# Substitutions in a minibinder against an RND transporter

The surface this minibinder covered, on an RND transporter from Burkholderiales, was a patch of strands and an adjoining loop. It offered methionine, threonine and valine side chains for packing, exposed backbone for hydrogen bonding, and positive charges around the rim.

Target sequence: MKKLLTALSATLLAAAAFAQAALPAVEGEVRKIDTDAKKITLEHGDIPNLEMTGMTMVFRVKDPELLSKVKPGDKVRFTADKVDGALTVLSIEPEPAS

Starting binder: SFEELKKKTIKFVKENVEKVKNDEKKALEFFEEIKKMFREAKKARPSEVELIEFAQELYFIIQAVFKGKKKLLQALASILEEVIFND

Predicted structure:
């Protein structure tokens, strides 16, 4: 009986984890990084979840490890949303050179 | 100072955006006045980041009222970026 309940609980946790990855990836280019302020300036395409046209904007970054993955001039794919009322990068990766 | 000009511009936008939302001619005149005020703020020599953050604040205030007016919002974004990057 406990094995059946444990398997059901694990399945529910896995399903919840998948639901959190729904934001559309956006193409952009890194214009500036400010590690001390935990901010990144991106020239980006349209951001559908924010109903935002392509523009250059400054984003907050809560996880400083994201800033270590990129440098000014990099082409990137990223996700963003408003977190506590502020534009925030939630994920960012450099695009492959090829 | 840049901060005083920024506050003045934001106040002007907040006070007028609802009045012009349903009149495209008045909306475009409103954007031209914002452009002038934004240029004056740039003359106070803020950093590029400060200027971009100012532009994005103006964009979101106007977007909240001009919801669904994509061409007008694109025109606003273009005007602000022209001042930031092209003087």
């Amino acid at each position: 009986m406990k094995k059946l309940l444990t398997a059901l609980s694990a399945t529910l946790l896995a399903a919840a984890a998948f639901a959190q990855a729904a934001l559309p990836a956006v193409e952009g280019e890194v214009r500036k990084i400010d590690t001390d302020a935990k901010k990144i300036t991106l020239e980006h395409g349209d951001i559908p979840n924010l109903e935002m046209t392509g523009m250059t904007m400054v984003f907050r970054v809560k996880d400083p490890e994201l800033l270590s993955k990129v440098k000014p001039g990099d082409k990137v794919r990223f996700t963003a949303d408003k977190v506590d009322g502020a534009l925030t990068v939630l994920s960012i990766e450099p695009e492959p050179a090829s | 100072s840049f901060e005083e000009l920024k506050k003045k511009t934001i106040k002007f936008v907040k006070e007028n955006v609802e009045k012009v939302k349903n009149d495209e001619k008045k909306a475009l005149e409103f954007f031209e006045e914002i452009k002038k005020m934004f240029r004056e703020a740039k003359k106070a020599r803020p950093s590029e980041v400060e200027l971009i953050e100012f532009a994005q604040e103006l964009y979101f205030i106007i977007q909240a009222v001009f919801k669904g007016k994509k061409k007008l919002l694109q025109a606003l974004a273009s005007i602000l970026e022209e001042v930031i990057f092209n003087d």

All structures and outcomes here were predicted by computer, so real binding may differ.

The binder used its third and fourth helices to reach the patch. Each mutant was built on the working design, meaning the best so far, and its substitutions were kept only where I say so.

## Glu53→Met and Glu81→Phe

Glu53→Met with Glu81→Phe yielded a binder predicted to grip much less firmly than the starting design. Glu53 had formed a salt bridge with target Lys39, and Glu81 a hydrogen bond to the target's Thr56 backbone. Neither replacement could do the same, and no reliable complex emerged.

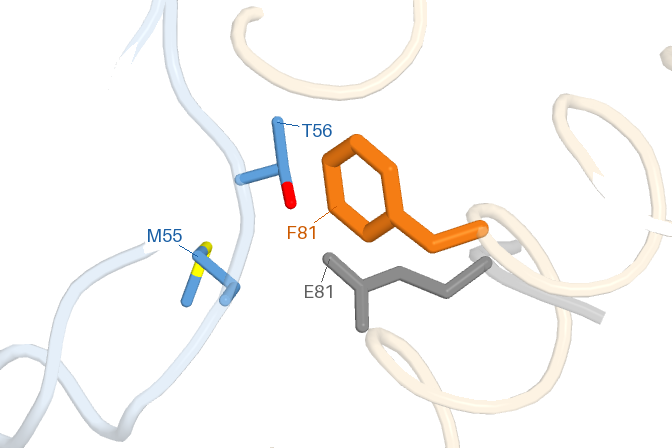
Glu81→Phe beside target Met55 and Thr56, with the old side chain gray, the new one orange and target residues blue. In every panel, a dashed line is a polar contact in that particular model; a bond that most other predictions lack is treated as absent in the text.

## Glu48→Ile, Tyr59→Trp and Phe60→Ala

Against the working design, Glu48→Ile, Tyr59→Trp and Phe60→Ala sharply lowered predicted affinity. Glu48 had paired with target Arg31, while the two rings had rested against target methionines. The mutant's placement was too uncertain to blame any one substitution.

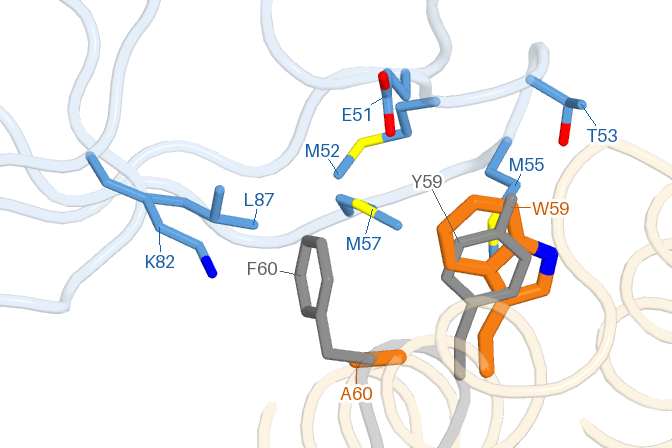
Tyr59→Trp and Phe60→Ala near target Met52, Met55 and Met57.

## Glu48→Leu and Tyr59→Phe

Modelled with the target, the Glu48→Leu, Tyr59→Phe mutant seemed a weaker binder. Leucine gave up the salt bridge to target Arg31, which also lost contact with binder Phe85. Phe59, lacking the hydroxyl, still met target Met55 but not Thr53.

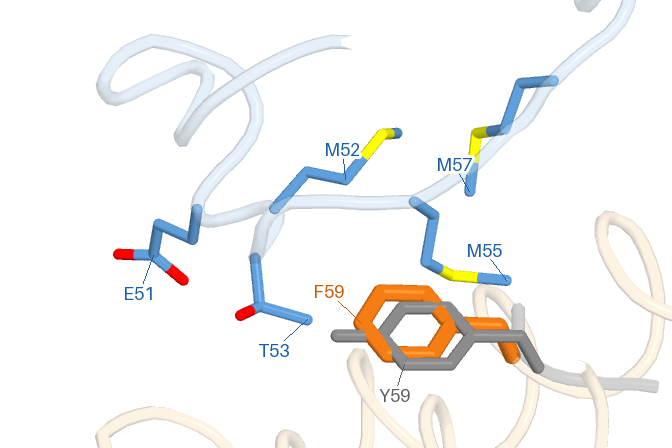
Tyr59→Phe beside target Thr53 and Met55.

## Tyr59→Lys and Ala77→Met

Tyr59→Lys with Ala77→Met gave a far looser predicted grip. Both original residues had faced target Thr53 and Met55, the alanine only grazing them. Swapping a ring for a charge there plausibly hurt, though no dependable structure confirmed it.

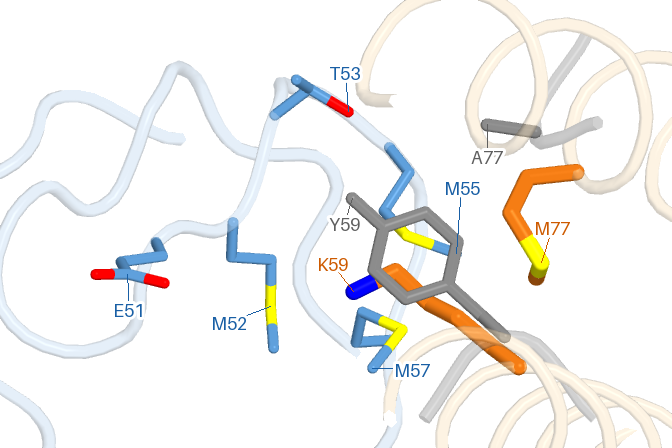
Tyr59→Lys and Ala77→Met near target Thr53 and Met55.

## Lys7→Arg and Glu81→Leu

Lys7→Arg with Glu81→Leu lowered expected affinity relative to the working design. Binder position 7 lay outside the interface. Leu81 sat against target Met55 and Thr56 without the backbone hydrogen bond, suggesting that packing alone was a poor substitute.

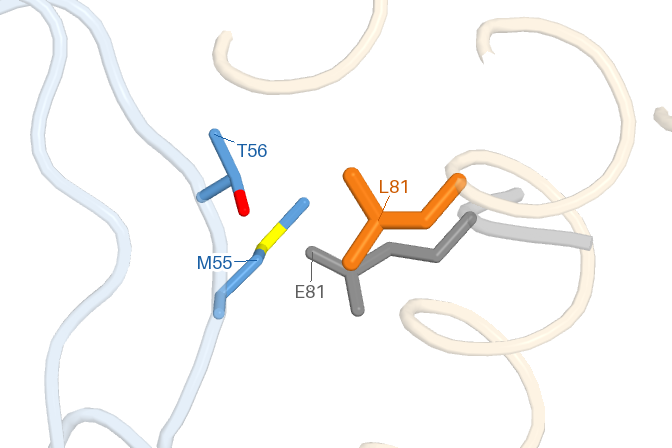
Glu81→Leu beside target Met55 and Thr56.

## Val49→Asp and Ala55→Met

The Val49→Asp, Ala55→Met mutant appeared weaker in the model. Asp49 traded valine's packing against target Lys32 and Val58 for a salt bridge to that lysine, but lay near target Asp34. Repulsion may have outweighed the gains, which included the new methionine's contact with target Met55.

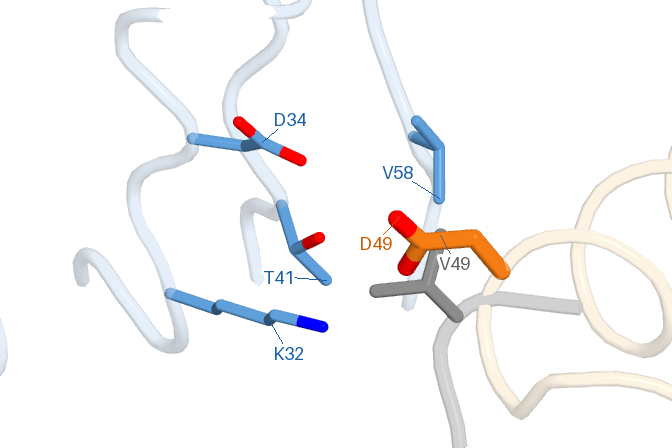
Val49→Asp among target Lys32, Asp34 and Val58.

## Glu33→Lys, Val49→Thr and Gln74→Lys

Glu33→Lys, Val49→Thr and Gln74→Lys yielded a binder predicted to grip more firmly, and it became the working design. Thr49 hydrogen-bonded to target Lys32 while keeping valine's contact with target Val58, and binder Tyr59 gained contact with target Met52. Binder position 33 stayed off the interface and 74 only skimmed it, so threonine, branched like valine but polar, was the likeliest contributor, although never tested alone.

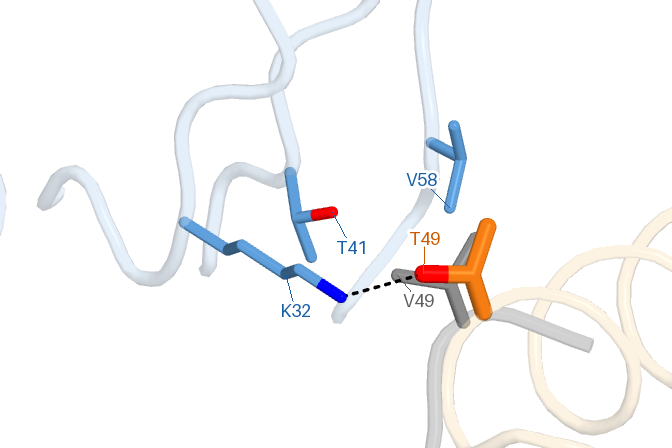
Val49→Thr beside target Lys32 and Val58.

## Glu48→Asp and Phe85→Leu

From that new baseline, Glu48→Asp with Phe85→Leu greatly reduced predicted affinity. Both original residues had engaged target Arg31, and the ring had also covered target Thr56. The smaller replacements perhaps fell short, but the binder could not be placed reliably.

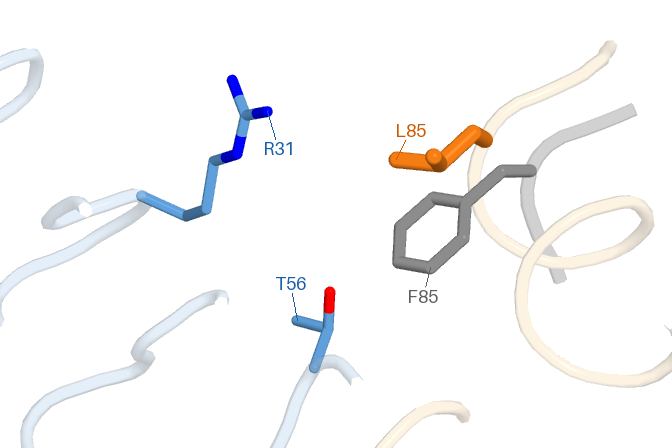
Phe85→Leu beside target Arg31 and Thr56.

## Glu48→Asp, Tyr59→Phe and Glu81→Ala

The modelled Glu48→Asp, Tyr59→Phe, Glu81→Ala mutant looked much weaker. It shortened the partner of target Arg31 and removed the groups bonding to the target backbone at Thr53 and Thr56. No trustworthy complex remained to separate these effects.

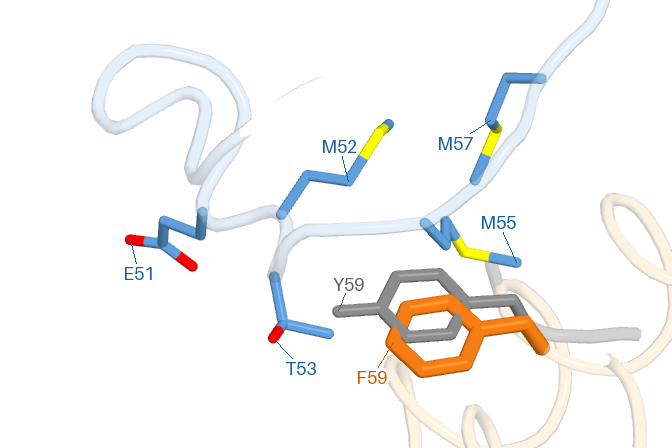
Tyr59→Phe near target Met52, Thr53 and Met55.

## Ile52→Phe and Gln56→Met

Ile52→Phe with Gln56→Met loosened the predicted grip. Binder Met56 reached more hydrophobic neighbours but lost glutamine's hydrogen bond to the target's Val58 backbone. Phe52 lacked isoleucine's contact with target Thr56, and the binder's Glu48 salt bridge also disappeared, so the extra bulk may have disturbed the fit.

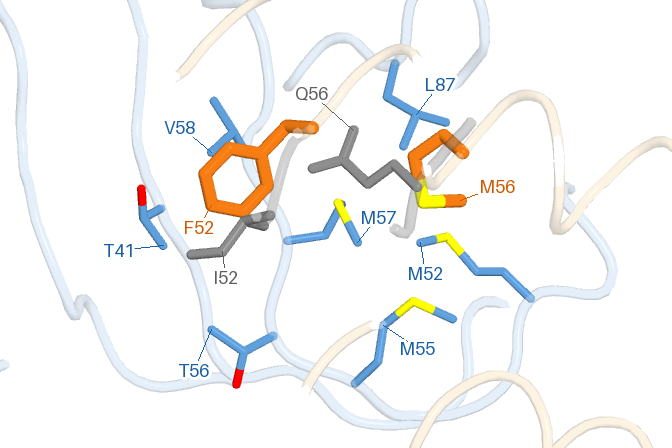
Gln56→Met and Ile52→Phe near target Thr56, Met57 and Val58.

## Ala55→Asn, Phe60→Tyr and Leu73→Phe

Ala55→Asn, Phe60→Tyr and Leu73→Phe took computed affinity far below that of the working design. Tyr60 kept target Met52 but lost Lys82 and Leu87, while the other two positions had little contact before or after. Added polarity near target methionines may have hurt, but the contacts hardly explained so large a drop.

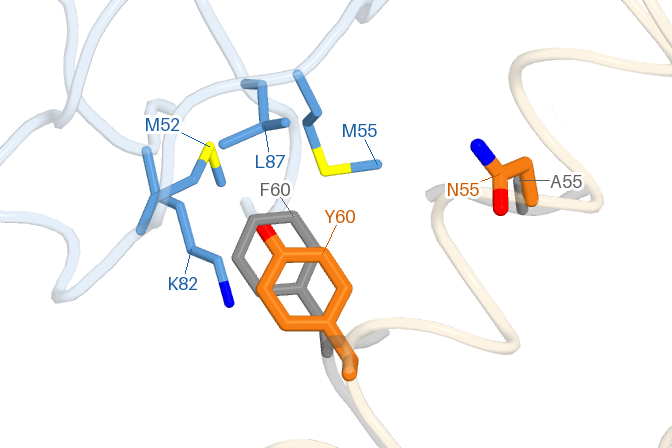
Phe60→Tyr and Ala55→Asn near target Met52, Met55 and Leu87.

## Glu48→Arg and Gln56→Met

The Glu48→Arg, Gln56→Met mutant was modelled as a far weaker binder. Its position was uncertain, but arginine would presumably repel target Arg31, and methionine could not replace glutamine's bond to the target backbone.

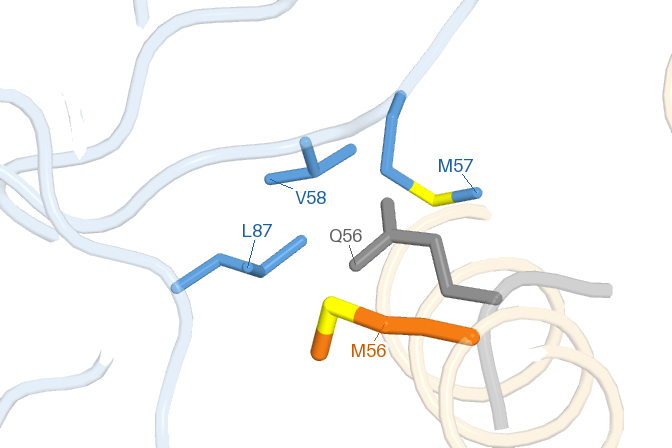
Gln56→Met beside target Met57, Val58 and Leu87.

## Ala55→Leu and Tyr59→Phe

Ala55→Leu with Tyr59→Phe produced a binder expected to hold less firmly. Tyr59 had touched three target methionines and bonded to the target's Thr53 backbone. Phe59 made no lasting contact, suggesting that the hydroxyl had anchored the ring, and Leu55 only brushed the surface.

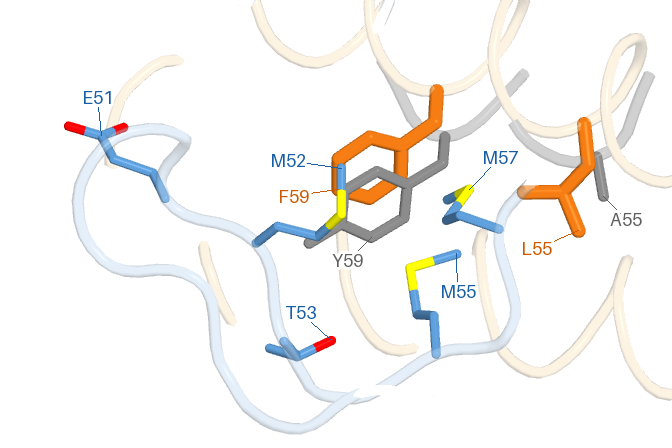
Tyr59→Phe and Ala55→Leu near target Thr53, Met55 and Met57.

## Gln56→Ala and Phe60→Thr

Compared with the working design, Gln56→Ala and Phe60→Thr cut predicted affinity steeply. Ala56 lost the bond to the target's Val58 backbone, and Thr60 touched only target Lys82. The binder shifted, its Tyr59 leaving target Thr53 and Met55 for the backbone of target residues 50–52.

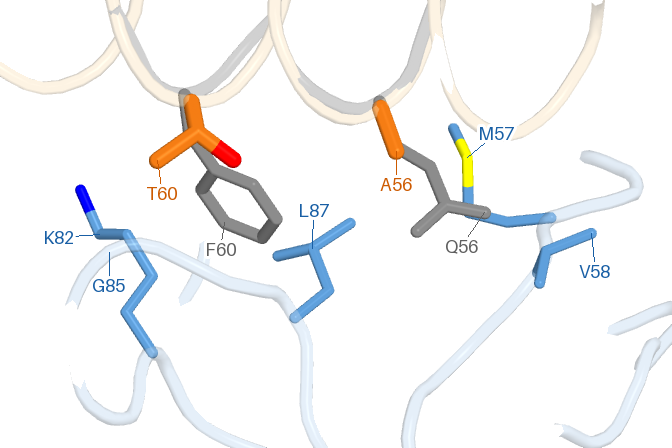
Phe60→Thr and Gln56→Ala near target Met57, Lys82 and Leu87, with the old binder overlaid on the new pose.

## Glu53→Leu and Lys74→Ser

In the modelled complex, the Glu53→Leu, Lys74→Ser mutant seemed stronger, and both substitutions were kept. Leu53 gave up the salt bridge to target Lys39 but stayed against target Val58, which binder Thr49 no longer touched. Ser74, like the lysine, only grazed target Thr53. Leucine may have suited the neighbouring valine better, though neither substitution was isolated.

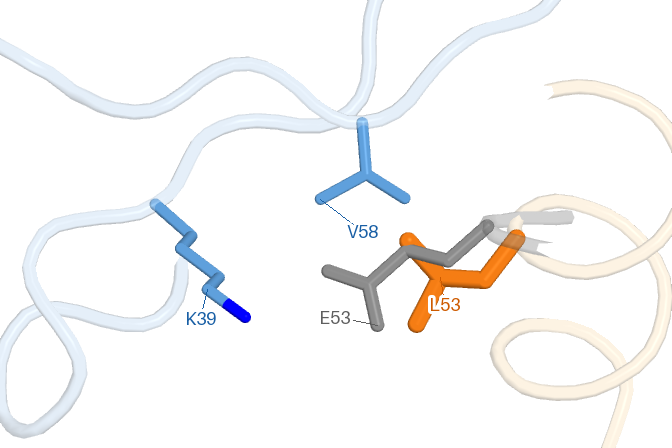
Glu53→Leu beside target Lys39 and Val58.

## Glu48→Ala, Ile52→Gln and Glu81→Lys

Glu48→Ala, Ile52→Gln and Glu81→Lys left a much weaker predicted grip than the updated working design had. They removed the acids facing target Arg31 and Thr56 and put a polar group where isoleucine had covered target residues 56–58. No convincing bound arrangement was found.

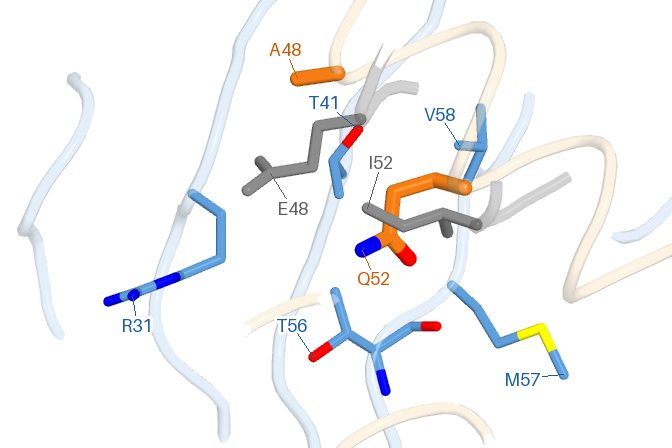
Ile52→Gln and Glu48→Ala near target Arg31, Met57 and Val58.

## Ala55→Phe and Tyr59→His

Ala55→Phe with Tyr59→His lowered computed affinity from the baseline. Both new rings lay against target Met55 and Met57, but histidine lost target Met52 and Thr53, including the backbone bond. The added packing apparently did not compensate.

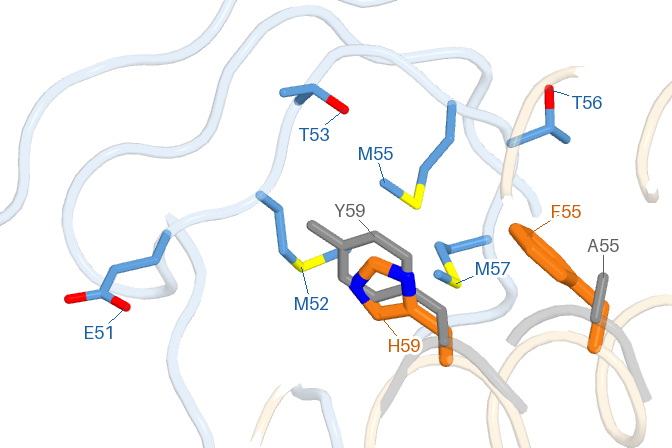
Tyr59→His and Ala55→Phe near target Thr53, Met55 and Met57.

## Tyr59→Phe and Glu81→Arg

The Tyr59→Phe, Glu81→Arg mutant came out weaker when modelled. Phe59 kept all three target methionines but lost target Thr53, and Arg81 bonded to the target's Gly54 backbone instead of Thr56. Either loss could have mattered.

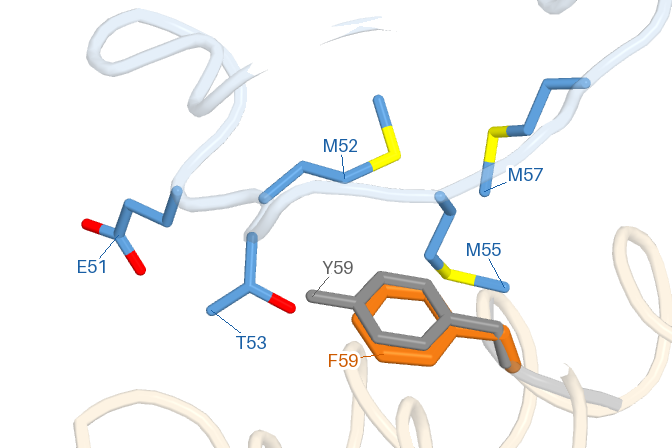
Tyr59→Phe among target Met52, Thr53, Met55 and Met57.

## Lys8→Glu and Phe60→Leu

Lys8→Glu with Phe60→Leu yielded a firmer predicted grip, and both were kept. Binder position 8 had no consistent target contact either way. Phe60 had pressed against target Met52, Met57, Lys82 and Leu87, whereas leucine only brushed Met52 and Leu87, so the contacts did not explain the gain.

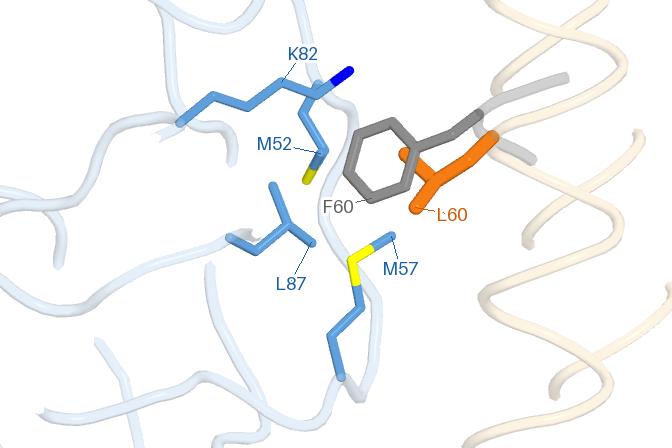
Phe60→Leu near target Met52, Met57, Lys82 and Leu87.

## The resulting design and the target's preferences

The best design carried Lys8→Glu, Glu33→Lys, Val49→Thr, Glu53→Leu, Phe60→Leu and Gln74→Ser. It was predicted to bind far better than the start, with a confidently modelled interface.

Final binder: SFEELKKETIKFVKENVEKVKNDEKKALEFFEKIKKMFREAKKARPSETELILFAQELYLIIQAVFKGKKKLLSALASILEEVIFND

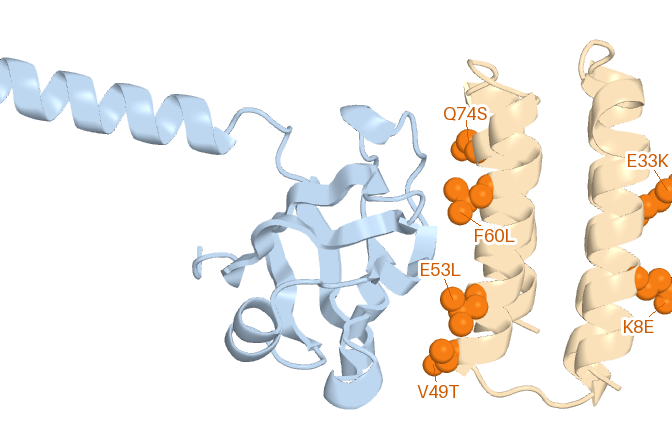
The final complex, with the target pale blue, the binder pale orange and side chains that differ from the start as orange spheres.

The predictions favored side chains that combined packing with hydrogen bonds to the target backbone: binder Gln56 to target Val58, binder Tyr59 to target Thr53, and binder Glu81 to target Thr56. Binder Gln63 added further backbone bonds. Around these, binder Glu48 and Phe85 held target Arg31, Ile52 covered target Thr56 and Met57, and Ala77 and Leu80 met target Met55.

They also favored a small, neutral polar residue at binder position 49 and leucine at 53 and 60. They disfavored replacing Glu48, even with aspartate, placing an acid near target Asp34, enlarging binder Ala55, or trading backbone hydrogen bonds for hydrophobic contact. Because every mutant combined substitutions, these preferences for individual positions remain inferences.